Interviewer: The target is an HK97 gp10 family phage protein.

Target sequence: MKEPTGKNEFQAVAKAGFGNFVKAVVDIKQGIMAVGGELHADEEALLVEREGSSRENTWGVNLYTEKSGDEFIEFDSMVNIKPAFGNRSRGIESPAIREQIKAIVRRLVKP

Starting minibinder: GEEELEEAISKFLDLYNYKFGENGNDDALYIKLLSILEKIYDQMEKRGEEIDPEEFIEKVKEEFKKKLQ

This is the structural model for those sequences.
């Protein structure tokens, strides 16, 4: 997704899937994200194959659509384990990258 | 624990990159490997299973071999 979308659309996707969250992969260079897939890996594939993303810029998160503030975004995905790019956990180790993701998600998810 | 699992995955992916690096590296194939990793992990976590790192990596390798055939 490249344009702001209402929070209620994400809540509907969550209800249809995991219940209380949706999986998303954010491209921090292009400022876009793929949302609602069963796997972060499928969302990353979509960004790489269709949007020209590079894996050094794609990061997996979970969006808890009924929460707000610091609890809205969980930085956790298997796709984040990419030692070639300096990240060795499911989390996002760089505070700068976490802040970039927060800014992108805040722009793309309307209240 | 979870730190041991993440280290095992990280080492496995380092070994994968070394073997398939600049000459054989295919983002589509690498992402396929990640999808297998994620799917197996999600299934184990949903069932509340404790995840043995070595067993997890072996399951991933077996599934990856199937996808290559």
């Amino acid at each position: 997704m490249k344009e702001p979308t209402g929070k209620n659309e994400f809540q509907a996707v969550a209800k249809a899937g995991f219940g209380n969250f949706v999986k998303a992969v954010v491209d921090i260079k292009q400022g876009i994200m793929a949302v609602g897939g069963e796997l972060h890996a499928d969302e990353e594939a979509l960004l790489v194959e269709r949007e020209g993303s590079s894996r050094e810029n794609t990061w997996g998160v979970n969006l808890y659509t009924e929460k707000s503030g610091d609890e809205f975004i969980e930085f956790d995905s298997m796709v984040n384990i990419k030692p070639a790019f300096g990240n060795r956990s499911r989390g996002i180790e760089s505070p700068a990258i976490r802040e970039q993701i927060k800014a992108i998600v805040r722009r793309l998810v309307k209240p | 624990g979870e730190e041991e699992l993440e280290e095992a995955i990280s080492k496995f992916l380092d070994l994968y990159n070394y073997k398939f690096g600049e000459n054989g590296n295919d983002d589509a194939l690498y992402i396929k490997l990640l999808s297998i990793l994620e799917k197996i992990y999600d299934q184990m976590e949903k069932r509340g299973e404790e995840i043995d790192p070595e067993e997890f990596i072996e399951k991933v390798k077996e599934e990856f071999k199937k996808k290559l055939q």

All structures and binding effects here are evaluated by computer modelling, not by measurement.

Does Y30I, in the binder's second helix, weaken or strengthen the predicted association?

Designer: It strengthens it in the model, and this becomes the template, the design that later replacements build on. Isoleucine rests against the target's Arg55, as tyrosine does, and binder Leu37 gains contact with target Met78. The smaller side chain may let the helix settle better, though its own contacts don't explain the gain.

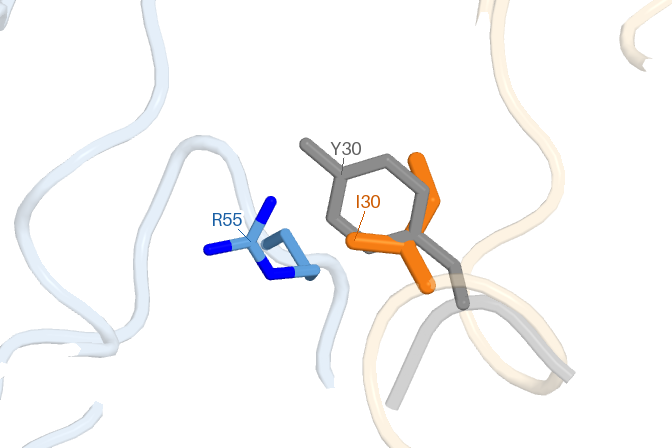
Y30I beside target Arg55, with the old side chain gray, the new one orange and target residues blue. Throughout, dashed lines are the polar contacts of just the one model drawn; a bond that most other predictions lack is treated as absent in the text.

Interviewer: If we introduce E6M in the first helix, should we expect improvement?

Designer: No, expect a decline, so the template stays. Binder Glu6 lies against the target's Ser89 and Arg90 and hydrogen-bonds to the Arg90 backbone. Methionine keeps only the contact with Arg90. It may fit this loop less well, but the lost bond isn't necessarily the cause.

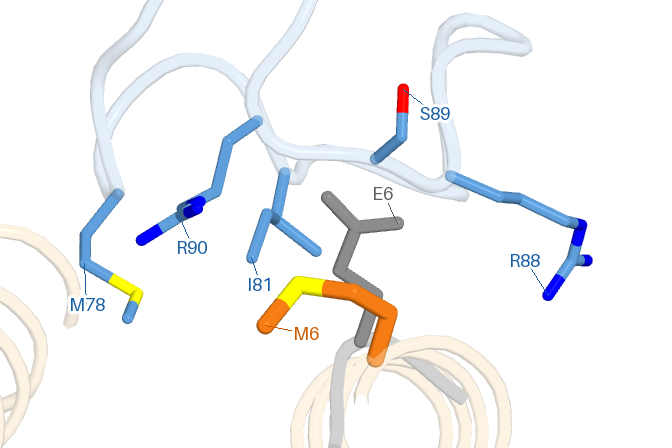
E6M with target Met78, Ile81, Arg88, Ser89 and Arg90.

Interviewer: Does I9V/K39R weaken the interaction?

Designer: No, the predicted interaction is essentially unaffected, and neither replacement is kept. In the first helix, the shorter Val9 still reaches target Ile81 but loses Met78, as does binder Leu37. In the second, Arg39 meets target Leu39 just as lysine does.

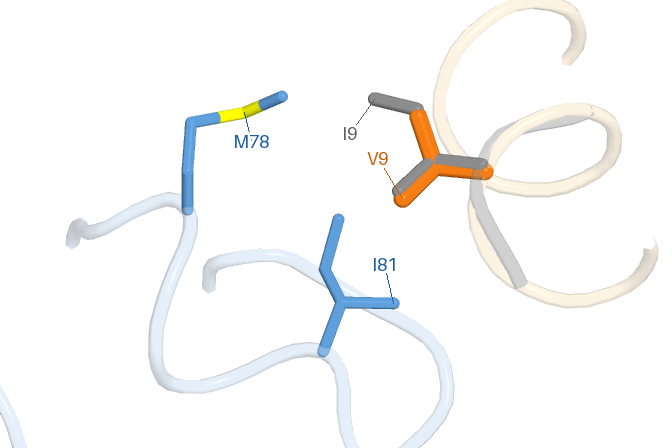
I9V with target Met78 and Ile81.

Interviewer: Good or bad for binding: E38S?

Designer: Bad, by prediction, so we keep the glutamate. From the second helix, binder Glu38 forms a salt bridge with target Lys23 and hydrogen-bonds to His40 and to the backbone of His40 and Ala41. Serine only grazes target Leu39 and Met78, and binder Asp42 loses its own bridge to Lys23. Serine probably lacks the reach and charge this site needs.

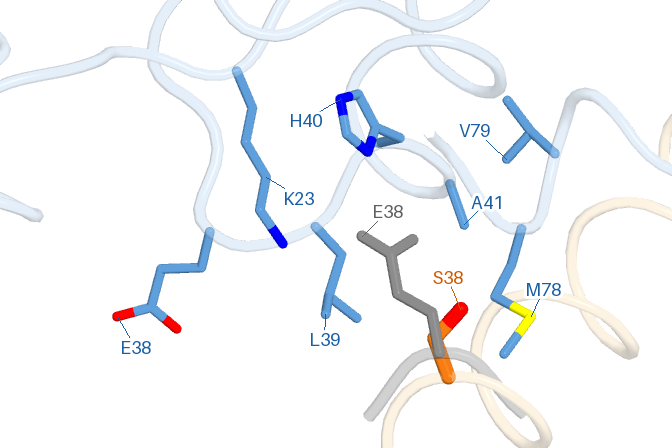
E38S with target Lys23, Leu39, His40, Ala41 and Met78.

Interviewer: Your verdict on S10A/D14E/M44A: tighter, looser or the same?

Designer: Tighter in the model, and all three enter the template. Ala10 settles against target Arg88, which serine only brushes. Glu14 preserves aspartate's salt bridge to Arg88 and contact with Pro83. Binder position 44 has no lasting target contact either way. Alanine and glutamate favor helices more than serine and aspartate, which may help, but no replacement can be credited alone.

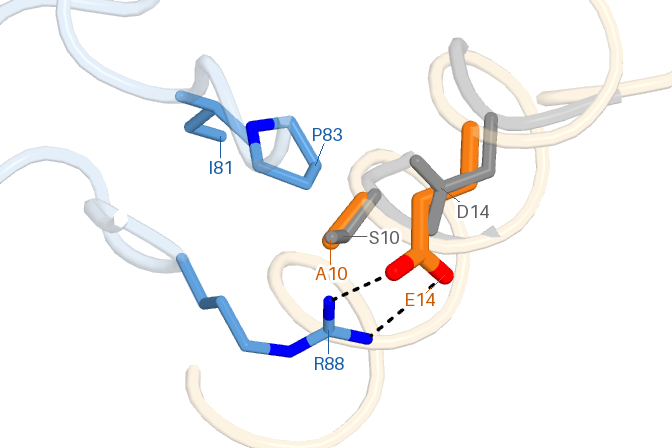
D14E and S10A with target Ile81, Pro83 and Arg88.

Interviewer: How would you characterise K39R on its own?

Designer: Predicted binding is unchanged, so lysine stays. Both side chains are long and positive and lean on target Leu39, which apparently makes them interchangeable.

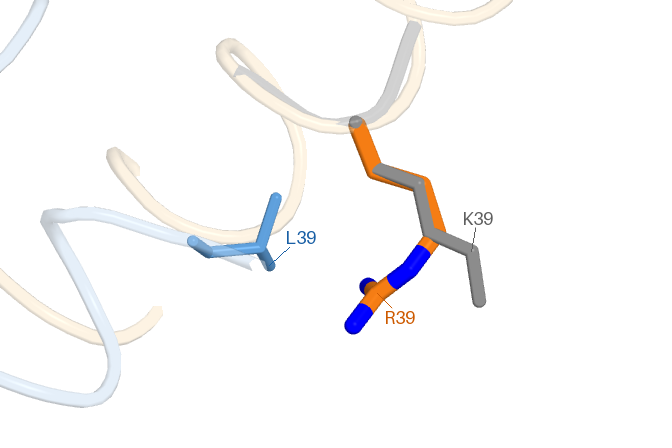
K39R beside target Leu39.

Interviewer: Does E14R/E38I weaken or strengthen the association?

Designer: It weakens it greatly in the prediction, and the template stands. Arg14 puts a positive charge near target Arg88 in place of a salt bridge. Ile38 touches target Met78 but gives up the bonds to Lys23, His40 and Ala41. Binder Glu7 also loses a bridge to Arg88, while Glu6 and Tyr41 lose hydrogen bonds to target Arg90. Either replacement could contribute.

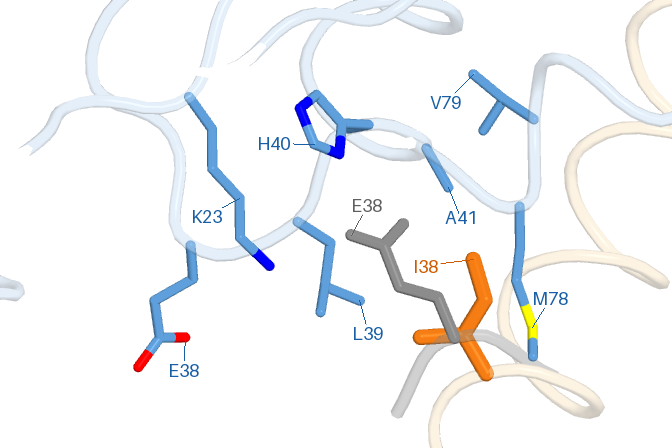
E38I with target Lys23, Leu39, His40, Ala41 and Met78.

Interviewer: Should we expect E6P/E14K to improve the binder?

Designer: No, expect no meaningful change, and the pair isn't adopted. Pro6 only skims the target's loop, Lys14 has no consistent partner, and binder Glu2 and Glu7 lose their bridges to target Arg90 and Arg88. Binder Ala10 and Leu34 gain contacts with target Pro83 and Met78, respectively. The contacts don't readily explain this tolerance, but the bridge from position 14 seems dispensable here.

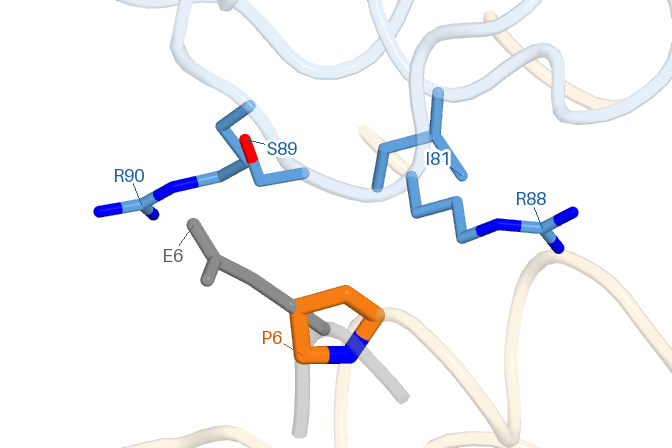
E6P with target Ile81, Arg88, Ser89 and Arg90.

Interviewer: Does E38M weaken the interaction?

Designer: Yes, the model says it does, so Glu38 remains. Methionine nestles against target Leu39, Ala41, Met78 and Val79, but makes none of glutamate's polar bonds. The bridge from binder Asp42 to target Lys23 goes too, as does binder Tyr41's hydrogen bond to target Arg90. I infer that hydrophobic contact cannot substitute for the carboxylate here.

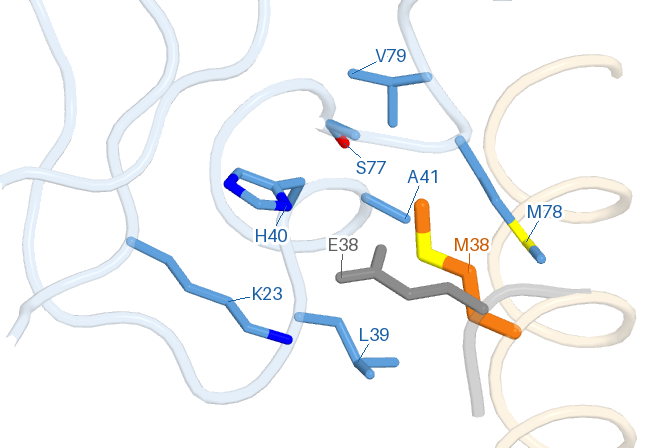
E38M with target Lys23, Leu39, His40, Ala41, Met78 and Val79.

Interviewer: Is A10T/I30Y/I31L good or bad for binding?

Designer: Bad in the prediction, and all three are dropped. Thr10 adds contacts with target Ile81 and Pro83 and a hydrogen bond to the Arg88 backbone, but binder Glu7 loses its bridge. Leu31 loses target Ala41, and binder Asp27 lets go of target Arg55. Restoring Tyr30 undoes an earlier predicted gain, so it is a plausible contributor, though not isolated here.

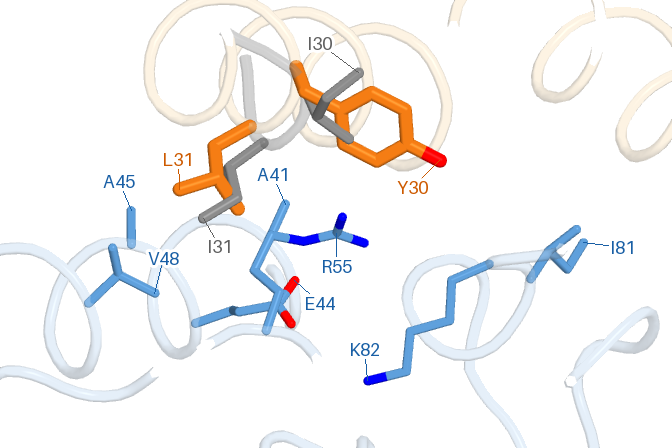
I31L and I30Y with target Ala41, Glu44, Ala45, Val48 and Arg55.

Interviewer: Tighter, looser or the same with E2L/K39Q?

Designer: The same, as modelled, so the template is unchanged. Near the binder's N-terminus, Leu2 trades a salt bridge with target Arg90 for simple contact, while Gln39 scarcely reaches target Leu39. Neither original charge appears essential.

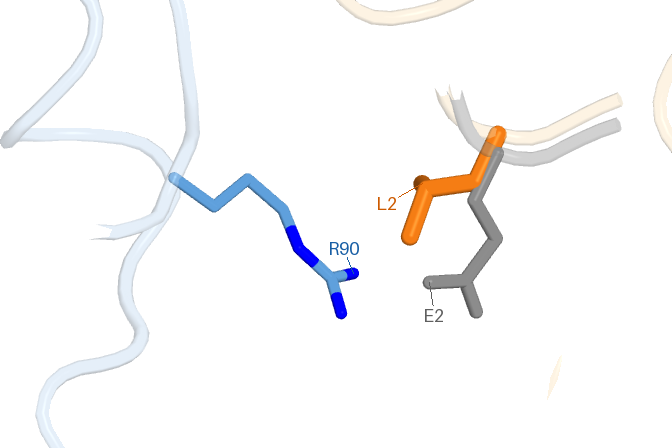
E2L beside target Arg90.

Interviewer: Characterise the outcome of E6V.

Designer: Unchanged binding is predicted, and Glu6 stays. Valine loses the hydrogen bond to the target's Arg90 backbone, but keeps contact with Ser89 and Arg90 and adds Ile81. That hydrophobic contact may compensate. Evidently the bond is optional, so its loss alone is unlikely to explain the methionine result.

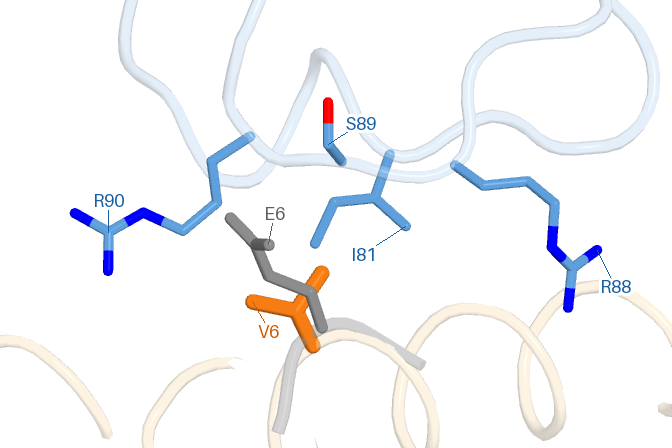
E6V with target Ile81, Arg88, Ser89 and Arg90.

Interviewer: Does L34F weaken or strengthen the association?

Designer: It does neither in the model, and we retain leucine. From the middle of the second helix, Leu34 contacts target Val79, and phenylalanine extends that to Arg55 and Met78. There seems to be room for a ring, but no reward for it.

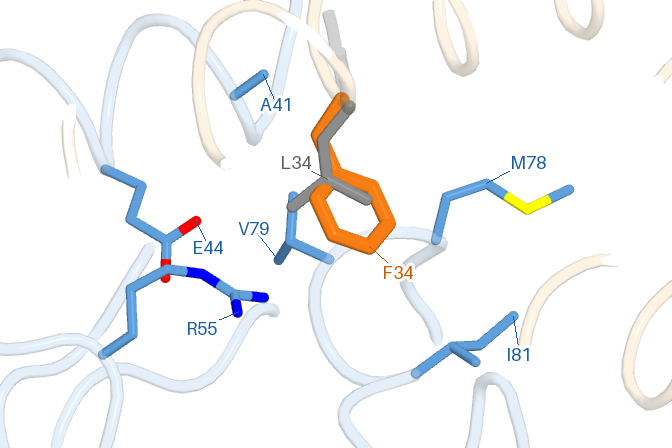
L34F with target Arg55, Met78, Val79 and Ile81.

Interviewer: If we introduce I30D/L37I, should we expect improvement?

Designer: Yes, improvement is expected, and this is the new template. Asp30 keeps the contact with target Arg55 and adds a salt bridge. Ile37 touches target Met78, as leucine does, and binder Leu34 now joins it, although Ile31 loses target Ala41. The charge pairing is an appealing explanation, but the two replacements aren't separated.

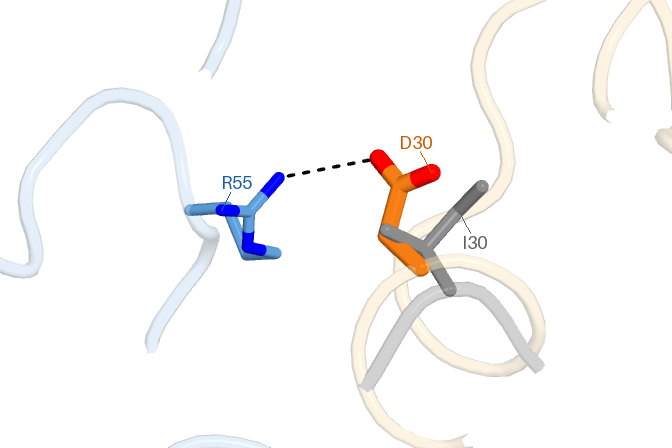
I30D beside target Arg55.

Interviewer: Does E2Q/E6P weaken the interaction?

Designer: Yes, it is predicted to weaken it severely, so neither is kept. Neutral Gln2 loses the bridge to target Arg90, Pro6 falls out of contact, and binder Leu13 loses target Ile81. Proline can distort a helix, yet it was tolerated alongside E14K, so the combination or the changed template may matter.

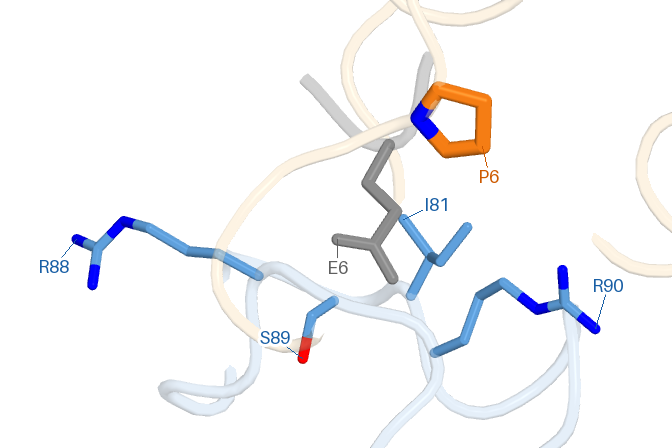
E6P with target Ile81, Arg88, Ser89 and Arg90.

Interviewer: Good or bad: E2W/E38F?

Designer: Very bad for predicted binding, and the template holds. Trp2 finds no stable partner. Phe38 touches target Met78 but forfeits the bonds to Lys23, His40 and Ala41, while binder Ile9, Leu34 and Ile37 all lose Met78. This fits the other losses of Glu38, though tryptophan may share responsibility.

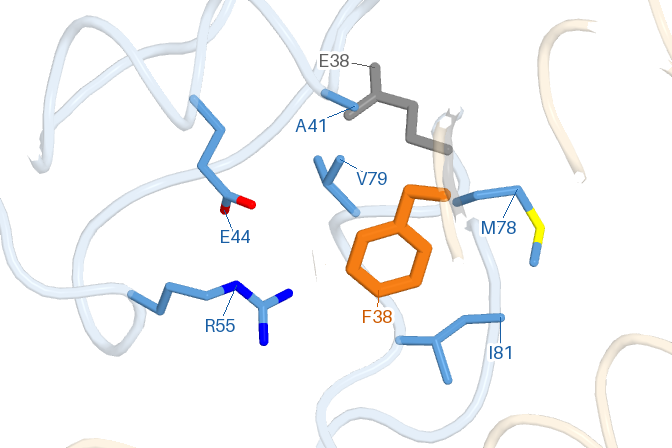
E38F, with the old binder laid onto the new pose, near target Ala41, Arg55, Met78 and Val79.

Interviewer: What is your verdict on E7Q/L34Y?

Designer: Much looser, the model says, so both are set aside. Gln7 loses the salt bridge to target Arg88. Tyr34 gains hydrogen bonds to target Arg55 and the Ile81 backbone, but binder Asp27 loses its bond to the Arg55 backbone, and Ile31 loses target Glu44. Since phenylalanine was tolerated, the hydroxyl may be shifting the fit, or the lost charge may matter.

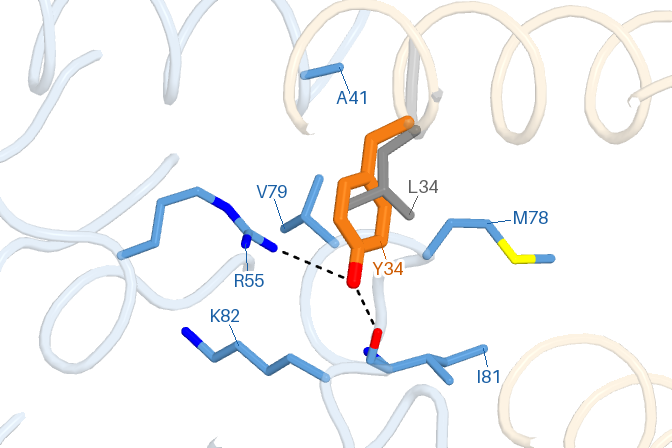
L34Y with target Arg55, Met78, Val79 and Ile81.

Interviewer: How would you characterise A28L?

Designer: Binding is unchanged in the prediction, and alanine stays. Early in the second helix, Ala28 makes no sustained target contact, and leucine merely brushes target Val48 and Glu49. The position is probably too peripheral to contribute much.

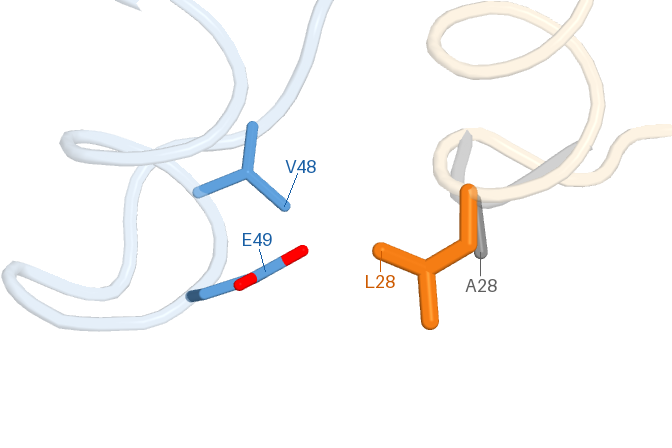
A28L with target Val48 and Glu49.

Interviewer: Does E6Y/A10F/L34Y weaken or strengthen the association?

Designer: It weakens it sharply in the model, and we keep the template. Tyr6 loses the hydrogen bond to the target's Arg90 backbone. Phe10 spreads over target Ile81, Pro83, Asn87 and Arg88, while binder Glu14 loses its bridge to Arg88. Tyr34 again bonds to target Arg55 and Ile81. The rings may crowd the interface, and although Tyr34 recurs in large predicted declines, it never appears alone.

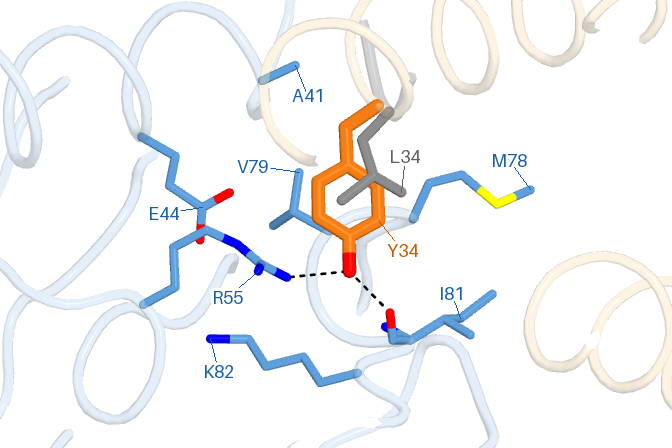
L34Y with target Arg55, Met78, Val79 and Ile81.

Interviewer: Which design comes out best overall?

Designer: The one carrying S10A/D14E/Y30D/L37I/M44A. It has a confidently modelled interface and is predicted to bind far better than the start.

Final sequence: GEEELEEAIAKFLELYNYKFGENGNDDALDIKLLSIIEKIYDQAEKRGEEIDPEEFIEKVKEEFKKKLQ

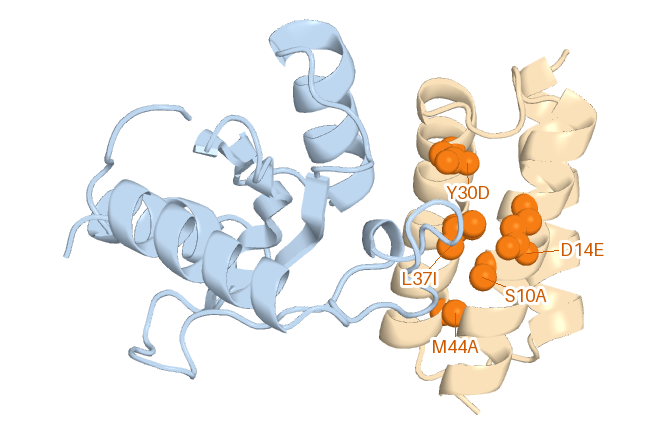
The final complex, with the target pale blue, the binder pale orange and side chains that differ from the start as orange spheres.

Interviewer: What does this target want from a binder?

Designer: Most clearly, the predictions favor glutamate at binder position 38, bonding to the target's Lys23, His40 and Ala41, with binder Asp42 also pairing with Lys23. They favor acidic partners for the target's arginines too: Asp30 for Arg55, Glu7 and Glu14 for Arg88, and Glu2 and Glu6 for Arg90, though several of these can be exchanged without predicted cost.

The best model also has a hydrophobic middle. Binder Ile9, Leu13, Leu34, Ile37 and Tyr41 cover the target's Met78, Val79 and Ile81, while binder Ile31 meets the target helix at Ala45 and Val48. Small alanine suits binder position 10, and positions 28 and 39 tolerate the changes tried.

The predictions argue against replacing Glu38, against methionine at 6 and against tyrosine at 30. Less certainly, since they come only in combinations, they discourage tyrosine at 34, several new rings at once, and pairing Pro6 with Gln2. Throughout, they favor suitable chemistry over simply touching more of the target.